User: The target is a VRR-NUC domain-containing protein: MERERDIEKYLKAQVEEMGGLFMKFVSPGNDGVPDRIAIMPGGHVWFVELKTSKGRTTAIQEWQIEQLKKRDVPAIVVKGMIGARVFIETLRDEQDGLL

The starting nanobody, numbered sequentially along its chain, is: QVQLVESGGGLVQAGGSLRLSCAASGFTFIIYLTGWYRQAPGKQRELVAAIIKNGSIQYADFVKGRFTISRGNAKNTVYLQMNSLSVEDTAVYYCATQTVDPTTFKESEYWGQGTQVTVSS

Folding the sequences together gives this model.
Amino acid sequence: MERERDIEKYLKAQVEEMGGLFMKFVSPGNDGVPDRIAIMPGGHVWFVELKTSKGRTTAIQEWQIEQLKKRDVPAIVVKGMIGARVFIETLRDEQDGLL
Amino acid sequence: QVQLVESGGGLVQAGGSLRLSCAASGFTFIIYLTGWYRQAPGKQRELVAAIIKNGSIQYADFVKGRFTISRGNAKNTVYLQMNSLSVEDTAVYYCATQTVDPTTFKESEYWGQGTQVTVSS
Repeated sequence: MERERDIEKYLKAQVEEMGGLFMKFVSPGNDGVPDRIAIMPGGHVWFVELKTSKGRTTAIQEWQIEQLKKRDVPAIVVKGMIGARVFIETLRDEQDGLL
Repeated sequence: QVQLVESGGGLVQAGGSLRLSCAASGFTFIIYLTGWYRQAPGKQRELVAAIIKNGSIQYADFVKGRFTISRGNAKNTVYLQMNSLSVEDTAVYYCATQTVDPTTFKESEYWGQGTQVTVSS
């Protein structure tokens, strides 16, 4: 069975391999903020809401992600291992200047 | 402008085969994933197979080697070859893509209209 901790472990390893940091994000008093942050070389920051393949975002989580996107801040829901692999390819392209 | 059009569904007897096609048009951003999903009545939509930009492939456990996802060369088409079909494979099959806008970093998800697959005993 797919577990969030296995997805997180994969993401952390891949981000660190690229020279980045993958950290928990907490903002007390602000429900629904993305729960992870990826900080990449070159000052590129992504907020990440991590879910298993069967997980769903709540309305407040969706609202928080939209607020970040409205301000041109990268924010993404990563669902399952397939979502994690997609996110890592996005980060590689960003690091390679292809984005 | 972005469109995904599925085709190849239909009625087939158990043990038979179908080949689904997903034709993509109007994409201006990098496609990071193309996948097939299915939804049977009363059930949640579930991943069947996906192919990622780097060429890696993921299959759902229930596929058990019966299905193969592949990418056409110059036609922006993704296929799902379905062999050894059973009644439990009856569902609407959807093609979907994920893209990232390189200027805003906004991800987008696009879905086709779906194609019905019905497996009779």

All structures and binding outcomes here are predictions, with no measurements behind them.

What does Tyr32→Leu do in the nanobody's CDR1?

Expert: Predicted affinity falls sharply. Tyr32 lies against the target's helical residues Glu89, Thr90 and Asp93 and hydrogen-bonds to Asp93. Leucine's side chain cannot make that bond, but the mutant has no reliable docked structure, so its contacts are unknown. The starting design remains the incumbent.

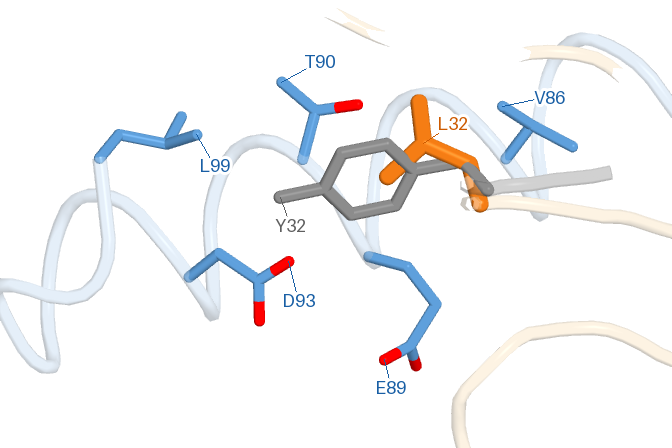
Tyr32→Leu near target Glu89, Thr90 and Asp93, with the old side chain gray, the new one orange and target residues blue. Here and below, any dashes link polar atoms that lie close in one sampled model; only those that persist from model to model count as bonds in the text.

User: What about Phe105→Arg in CDR3?

Expert: This mutant ranks far higher and becomes the incumbent. Phenylalanine touches target Trp46, Pro74 and Leu99. Arginine keeps the first two contacts and adds a salt bridge to target Glu94. Its long stem and charged tip probably suit a hydrophobic patch with an acidic rim.

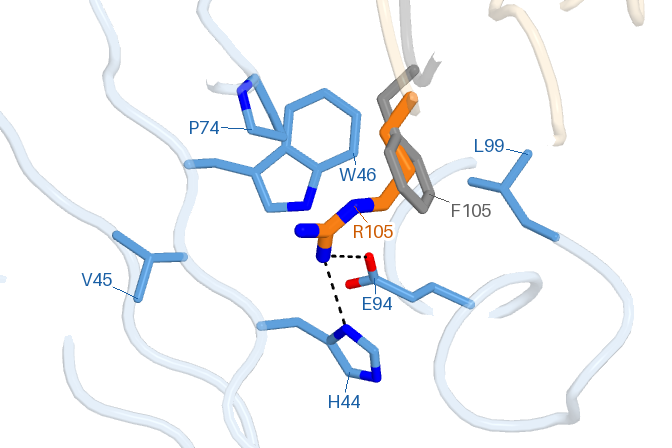
Phe105→Arg beside target Trp46, Pro74, Glu94 and Leu99.

User: And Val100→Leu, in the same loop?

Expert: Predicted affinity is essentially unchanged, so valine stays. Either side chain rests against target Leu99, and the extra carbon brings position 100 no new partner.

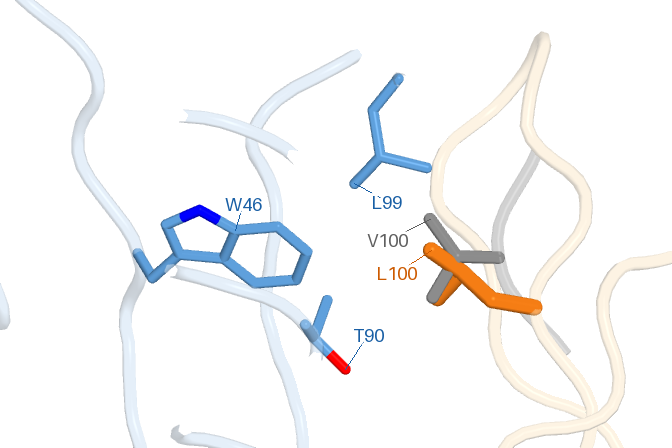
Val100→Leu with target Trp46, Thr90 and Leu99.

User: How does Lys106→Arg fare in CDR3?

Expert: It is predicted to boost binding and is carried forward. Lysine only leans against target Lys69. Arginine keeps that contact, hydrogen-bonds to the same residue's backbone and forms a salt bridge with target Glu66. Its broad guanidinium group seems better able to engage both sites on this helix.

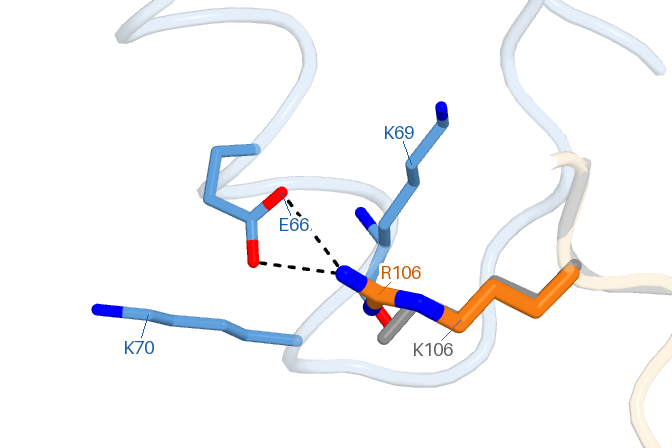
Lys106→Arg alongside target Glu66, Lys69 and Lys70.

User: What happens with Tyr32→Met + Gln58→Met, in CDR1 and CDR2?

Expert: The pair ranks about level with the incumbent and is not kept. Met32 touches target Val86, Glu89 and Thr90 but lacks tyrosine's hydrogen bond to Asp93. Met58 extends glutamine's contact with target Ile82 to Met81 and Arg85. A gain may offset a loss, though neither mutation is seen alone.

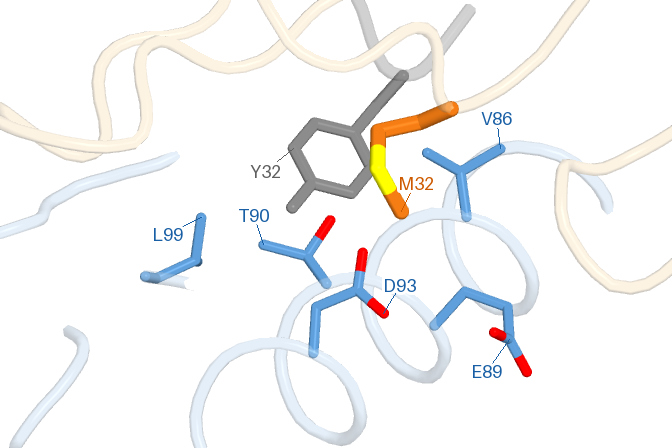
Tyr32→Met near target Val86, Glu89, Thr90 and Asp93.

User: What of Pro102→Leu in CDR3?

Expert: Predicted affinity decreases, and proline stays. Proline only grazes target Leu99, and leucine merely brushes Leu98 and Leu99. Meanwhile, the binder's Arg105 loses contact with target Trp46, which suggests that proline's rigid ring helps shape the loop for its neighbors.

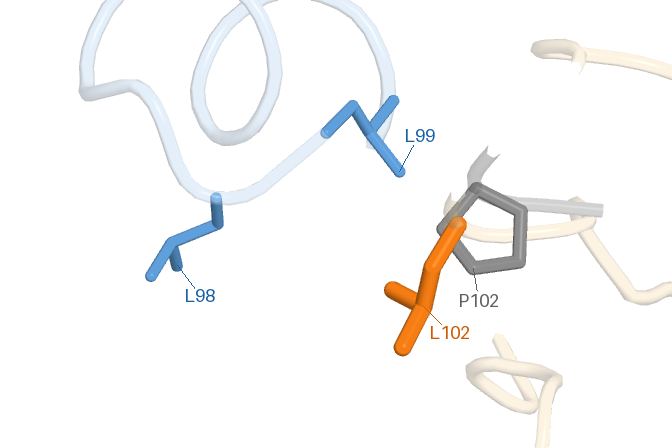
Pro102→Leu next to target Leu98 and Leu99.

User: How does Arg105→Leu compare?

Expert: It is inferior by the score. Leucine still reaches target Trp46 and Pro74 and nestles against Leu99, but gives up the salt bridge to Glu94 and a hydrogen bond to the Leu99 backbone. Hydrophobic contact alone apparently cannot replace those polar interactions.

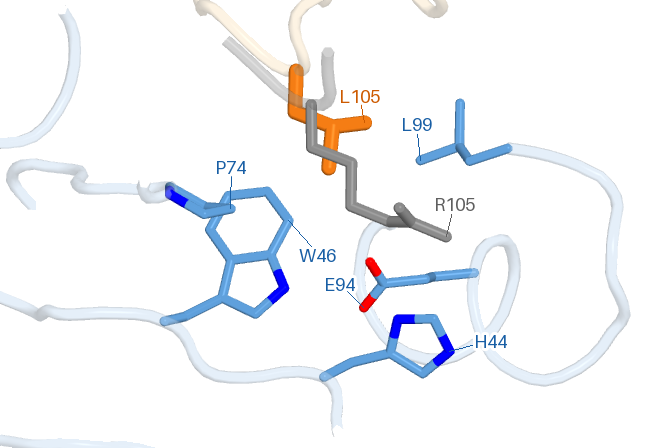
Arg105→Leu among target Trp46, Pro74, Glu94 and Leu99.

User: And Tyr32→Lys + Leu33→Val, both in CDR1?

Expert: Together they are predicted to diminish binding greatly. Of tyrosine's target partners, Lys32 retains only Thr90. The shorter Val33 keeps target Val86 but loses Ile82. Farther away, the binder's Glu107 loses its salt bridge and backbone hydrogen bond to target Lys69. This mutant cannot show how much each mutation costs.

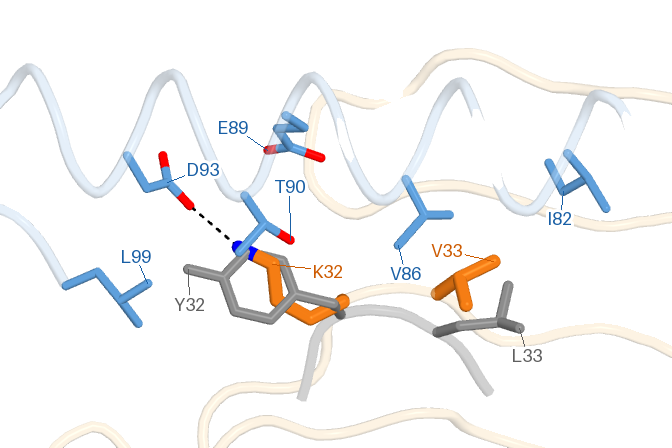
Tyr32→Lys + Leu33→Val with target Ile82, Val86, Thr90 and Asp93.

User: What does Tyr32→Val + Ile52→Phe give?

Expert: It ranks far lower. In the incumbent, Tyr32 bonds to target Asp93, while Ile52 in CDR2 covers target Ile82, Arg85 and Val86. The mutant cannot be placed on the target with confidence, so there are no new contacts to explain the drop.

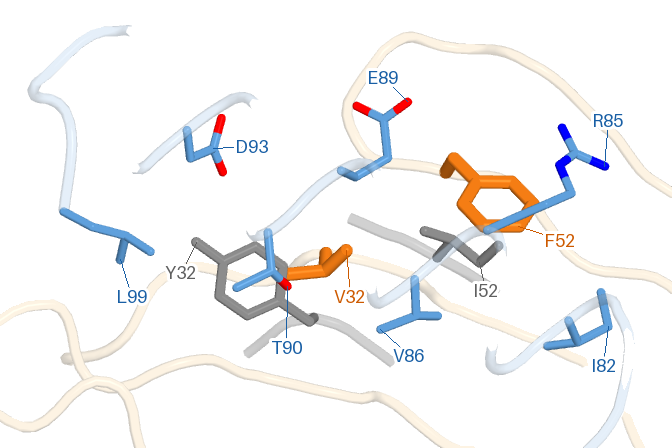
Tyr32→Val + Ile52→Phe with target Ile82, Arg85, Val86 and Asp93.

User: Suppose Arg105→Phe restores the starting residue?

Expert: Predicted affinity falls steeply, so arginine stays. The ring sits against target Trp46, Pro74 and Leu99, but the Glu94 salt bridge and the bond to the Leu99 backbone disappear. As with leucine, the likely problem is a side chain with no polar tip.

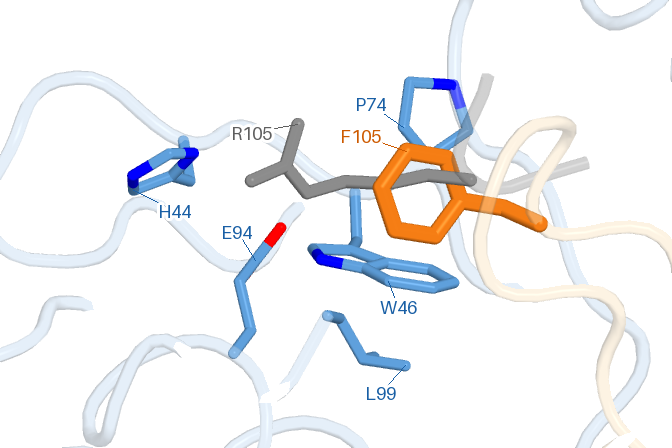
Arg105→Phe beside target Trp46, Pro74, Glu94 and Leu99.

User: What is the effect of Val100→Ser?

Expert: The mutant is far inferior by the score. Valine sits against target Leu99, whereas small, polar serine hardly reaches Leu99 or Thr90. The binder's Arg105 also loses contact with target Pro74, so nonpolar bulk here may support the surrounding loop.

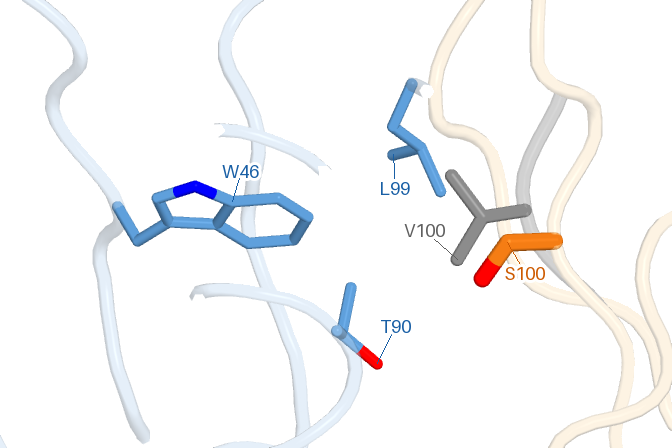
Val100→Ser near target Trp46, Thr90 and Leu99.

User: How about Ile52→Phe + Glu107→Ile, in CDR2 and CDR3?

Expert: Predicted binding holds about steady, and the incumbent stands. Phe52 meets target Ile82, Arg85 and Val86, as isoleucine does. Ile107 keeps target Ile76 but loses the salt bridge and backbone hydrogen bond to Lys69. New contacts elsewhere, including a backbone hydrogen bond from binder Asn54 to target Glu89, may compensate.

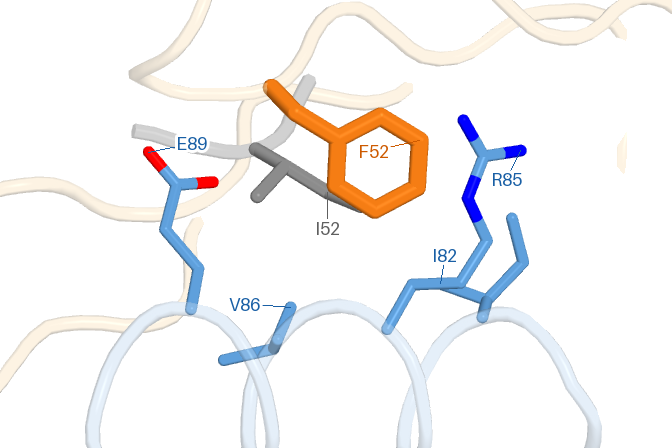
Ile52→Phe facing target Ile82, Arg85, Val86 and Glu89.

User: And Gln58→His in CDR2?

Expert: Predicted affinity rises, making this the new incumbent. Both side chains touch target Ile82, so the contacts do not explain the gain. A flat ring may simply fit that surface better than flexible glutamine.

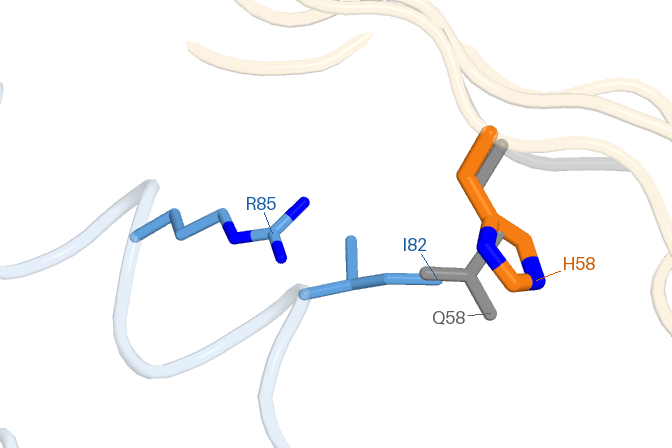
Gln58→His next to target Ile82 and Arg85.

User: What does Ile30→Lys do in CDR1?

Expert: It ranks lower and is dropped. Isoleucine only skims target Leu98 and Leu99, while lysine forms a salt bridge with Asp93 and a hydrogen bond to the Leu98 backbone. However, binder Glu107 loses its backbone bond to target Lys69. The new polar contacts may also fail to repay the cost of stripping water from a charge.

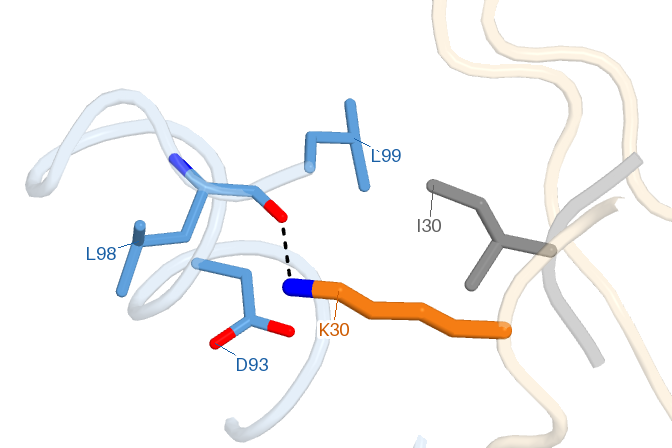
Ile30→Lys with target Asp93, Leu98 and Leu99.

User: Where does Val100→Ile land?

Expert: This mutation is predicted to diminish binding. The side chain's contact shifts from target Leu99 to Thr90, and binder Glu107 loses its salt bridge to target Lys69. Since leucine is tolerated here, shape seems to matter as well as hydrophobicity.

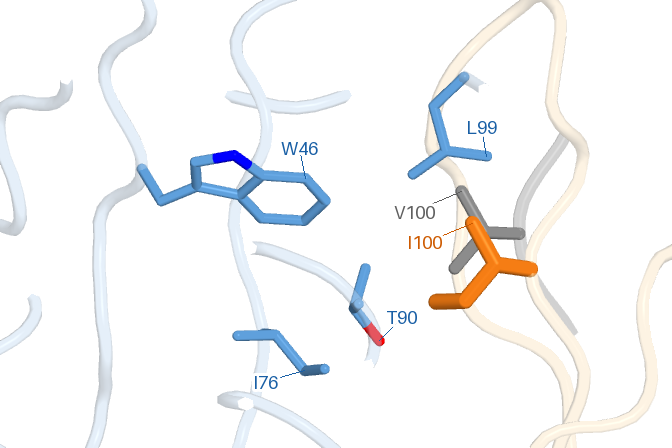
Val100→Ile among target Trp46, Ile76, Thr90 and Leu99.

User: What about Val100→Trp + Arg105→Lys?

Expert: Predicted affinity decreases. Trp100 keeps target Leu99 and adds Trp46, but Lys105 makes no lasting contact, forfeiting arginine's interactions with target Trp46, Pro74, Glu94 and Leu99. Tryptophan may crowd its neighbor, or lysine may be a poor substitute despite its charge. The pair leaves both possibilities open.

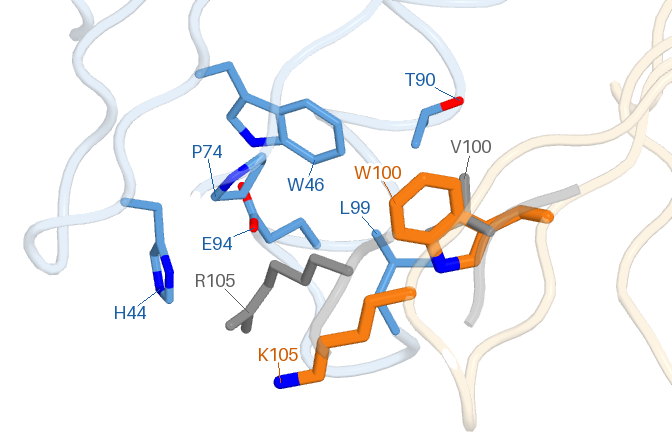
Val100→Trp + Arg105→Lys near target Trp46, Pro74, Glu94 and Leu99.

User: How does Ile52→Phe + Glu107→Tyr fare?

Expert: It is superior by the score, and both mutations join the incumbent. Phe52 touches target Ile82, Arg85 and Val86, where isoleucine in this background reaches only the latter two. Tyr107 gives up the salt bridge to target Lys69 but keeps the backbone hydrogen bond and the contact with Ile76. Binder Ser56 gains a hydrogen bond to target Arg85, and binder Gln98 meets target Val86. The rings may suit these largely nonpolar surfaces, but neither earns the credit alone.

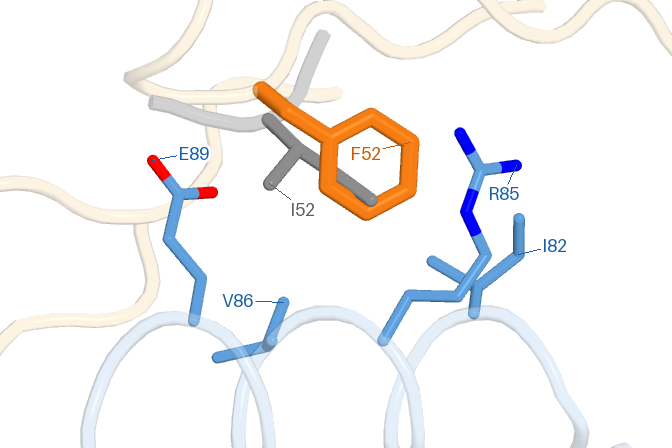
Ile52→Phe alongside target Ile82, Arg85, Val86 and Glu89.

User: What does Tyr32→Lys do on its own?

Expert: Predicted affinity falls a long way. Lysine touches target Val86 and Thr90 and forms a salt bridge with Asp93, but loses tyrosine's contact with Glu89. Binder Asn54 also lets go of that glutamate. A matching charge apparently cannot replace the ring's broad contact with the helix.

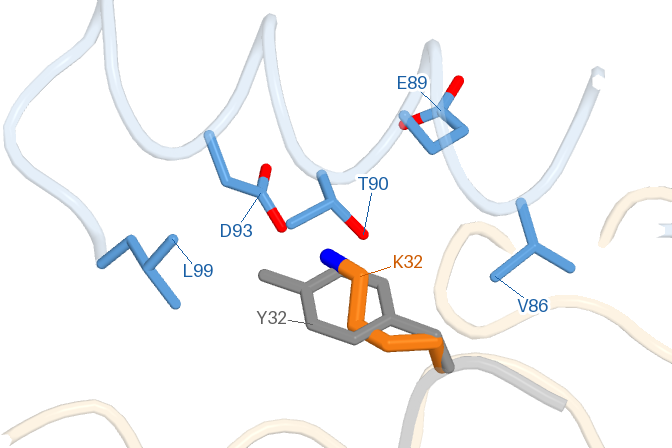
Tyr32→Lys beside target Val86, Glu89, Thr90 and Asp93.

User: And Leu33→Ala?

Expert: This mutant ranks much lower, so leucine stays. Leucine spans target Ile82 and Val86, a helical turn apart, while alanine scarcely reaches Val86. Its methyl group is probably too small to cover this hydrophobic patch, even though binder Leu47 now touches target Ile82.

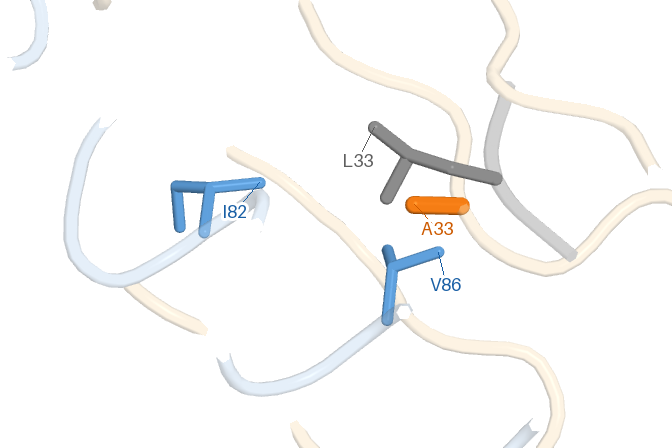
Leu33→Ala facing target Ile82 and Val86.

User: Which design is best overall, and what does this target want from a binder?

Expert: The best carries Ile52→Phe + Gln58→His + Phe105→Arg + Lys106→Arg + Glu107→Tyr. It ranks far higher than the start, and its interface is modelled with confidence.

Its sequence is: QVQLVESGGGLVQAGGSLRLSCAASGFTFIIYLTGWYRQAPGKQRELVAAIFKNGSIHYADFVKGRFTISRGNAKNTVYLQMNSLSVEDTAVYYCATQTVDPTTRRYSEYWGQGTQVTVSS

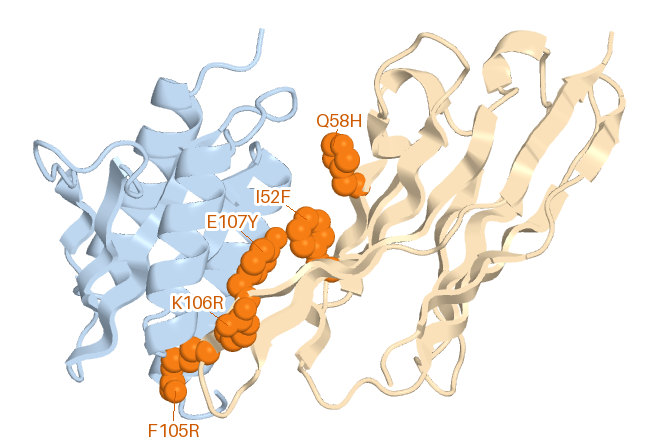
The final complex, with the target pale blue, the binder pale orange and side chains that differ from the start as orange spheres.

The predictions favor substantial side chains along the target helix from Ile82 to Asp93. On the binder, that means Tyr32 for its ring and hydrogen bond, Leu33 for hydrophobic reach, and His58 against target Ile82, with Phe52 favored in combination with Tyr107. The binder's Lys53, Asn54 and Ser56 add polar links to target Asp93, Glu89 and Arg85, respectively.

In CDR3, they favor arginines that combine close packing with a salt bridge: Arg105 across target Trp46 and Pro74 to Glu94, and Arg106 along target Lys69 to Glu66. Position 100 does best with valine or leucine against target Leu99, and proline is preferred to leucine at 102.

The predictions argue against leucine or lysine at 32, alanine at 33, serine or isoleucine at 100, and purely hydrophobic residues at 105. An added salt bridge is not enough in itself: lysine at either 30 or 32 can pair with target Asp93, yet both mutants lose other contacts and rank lower.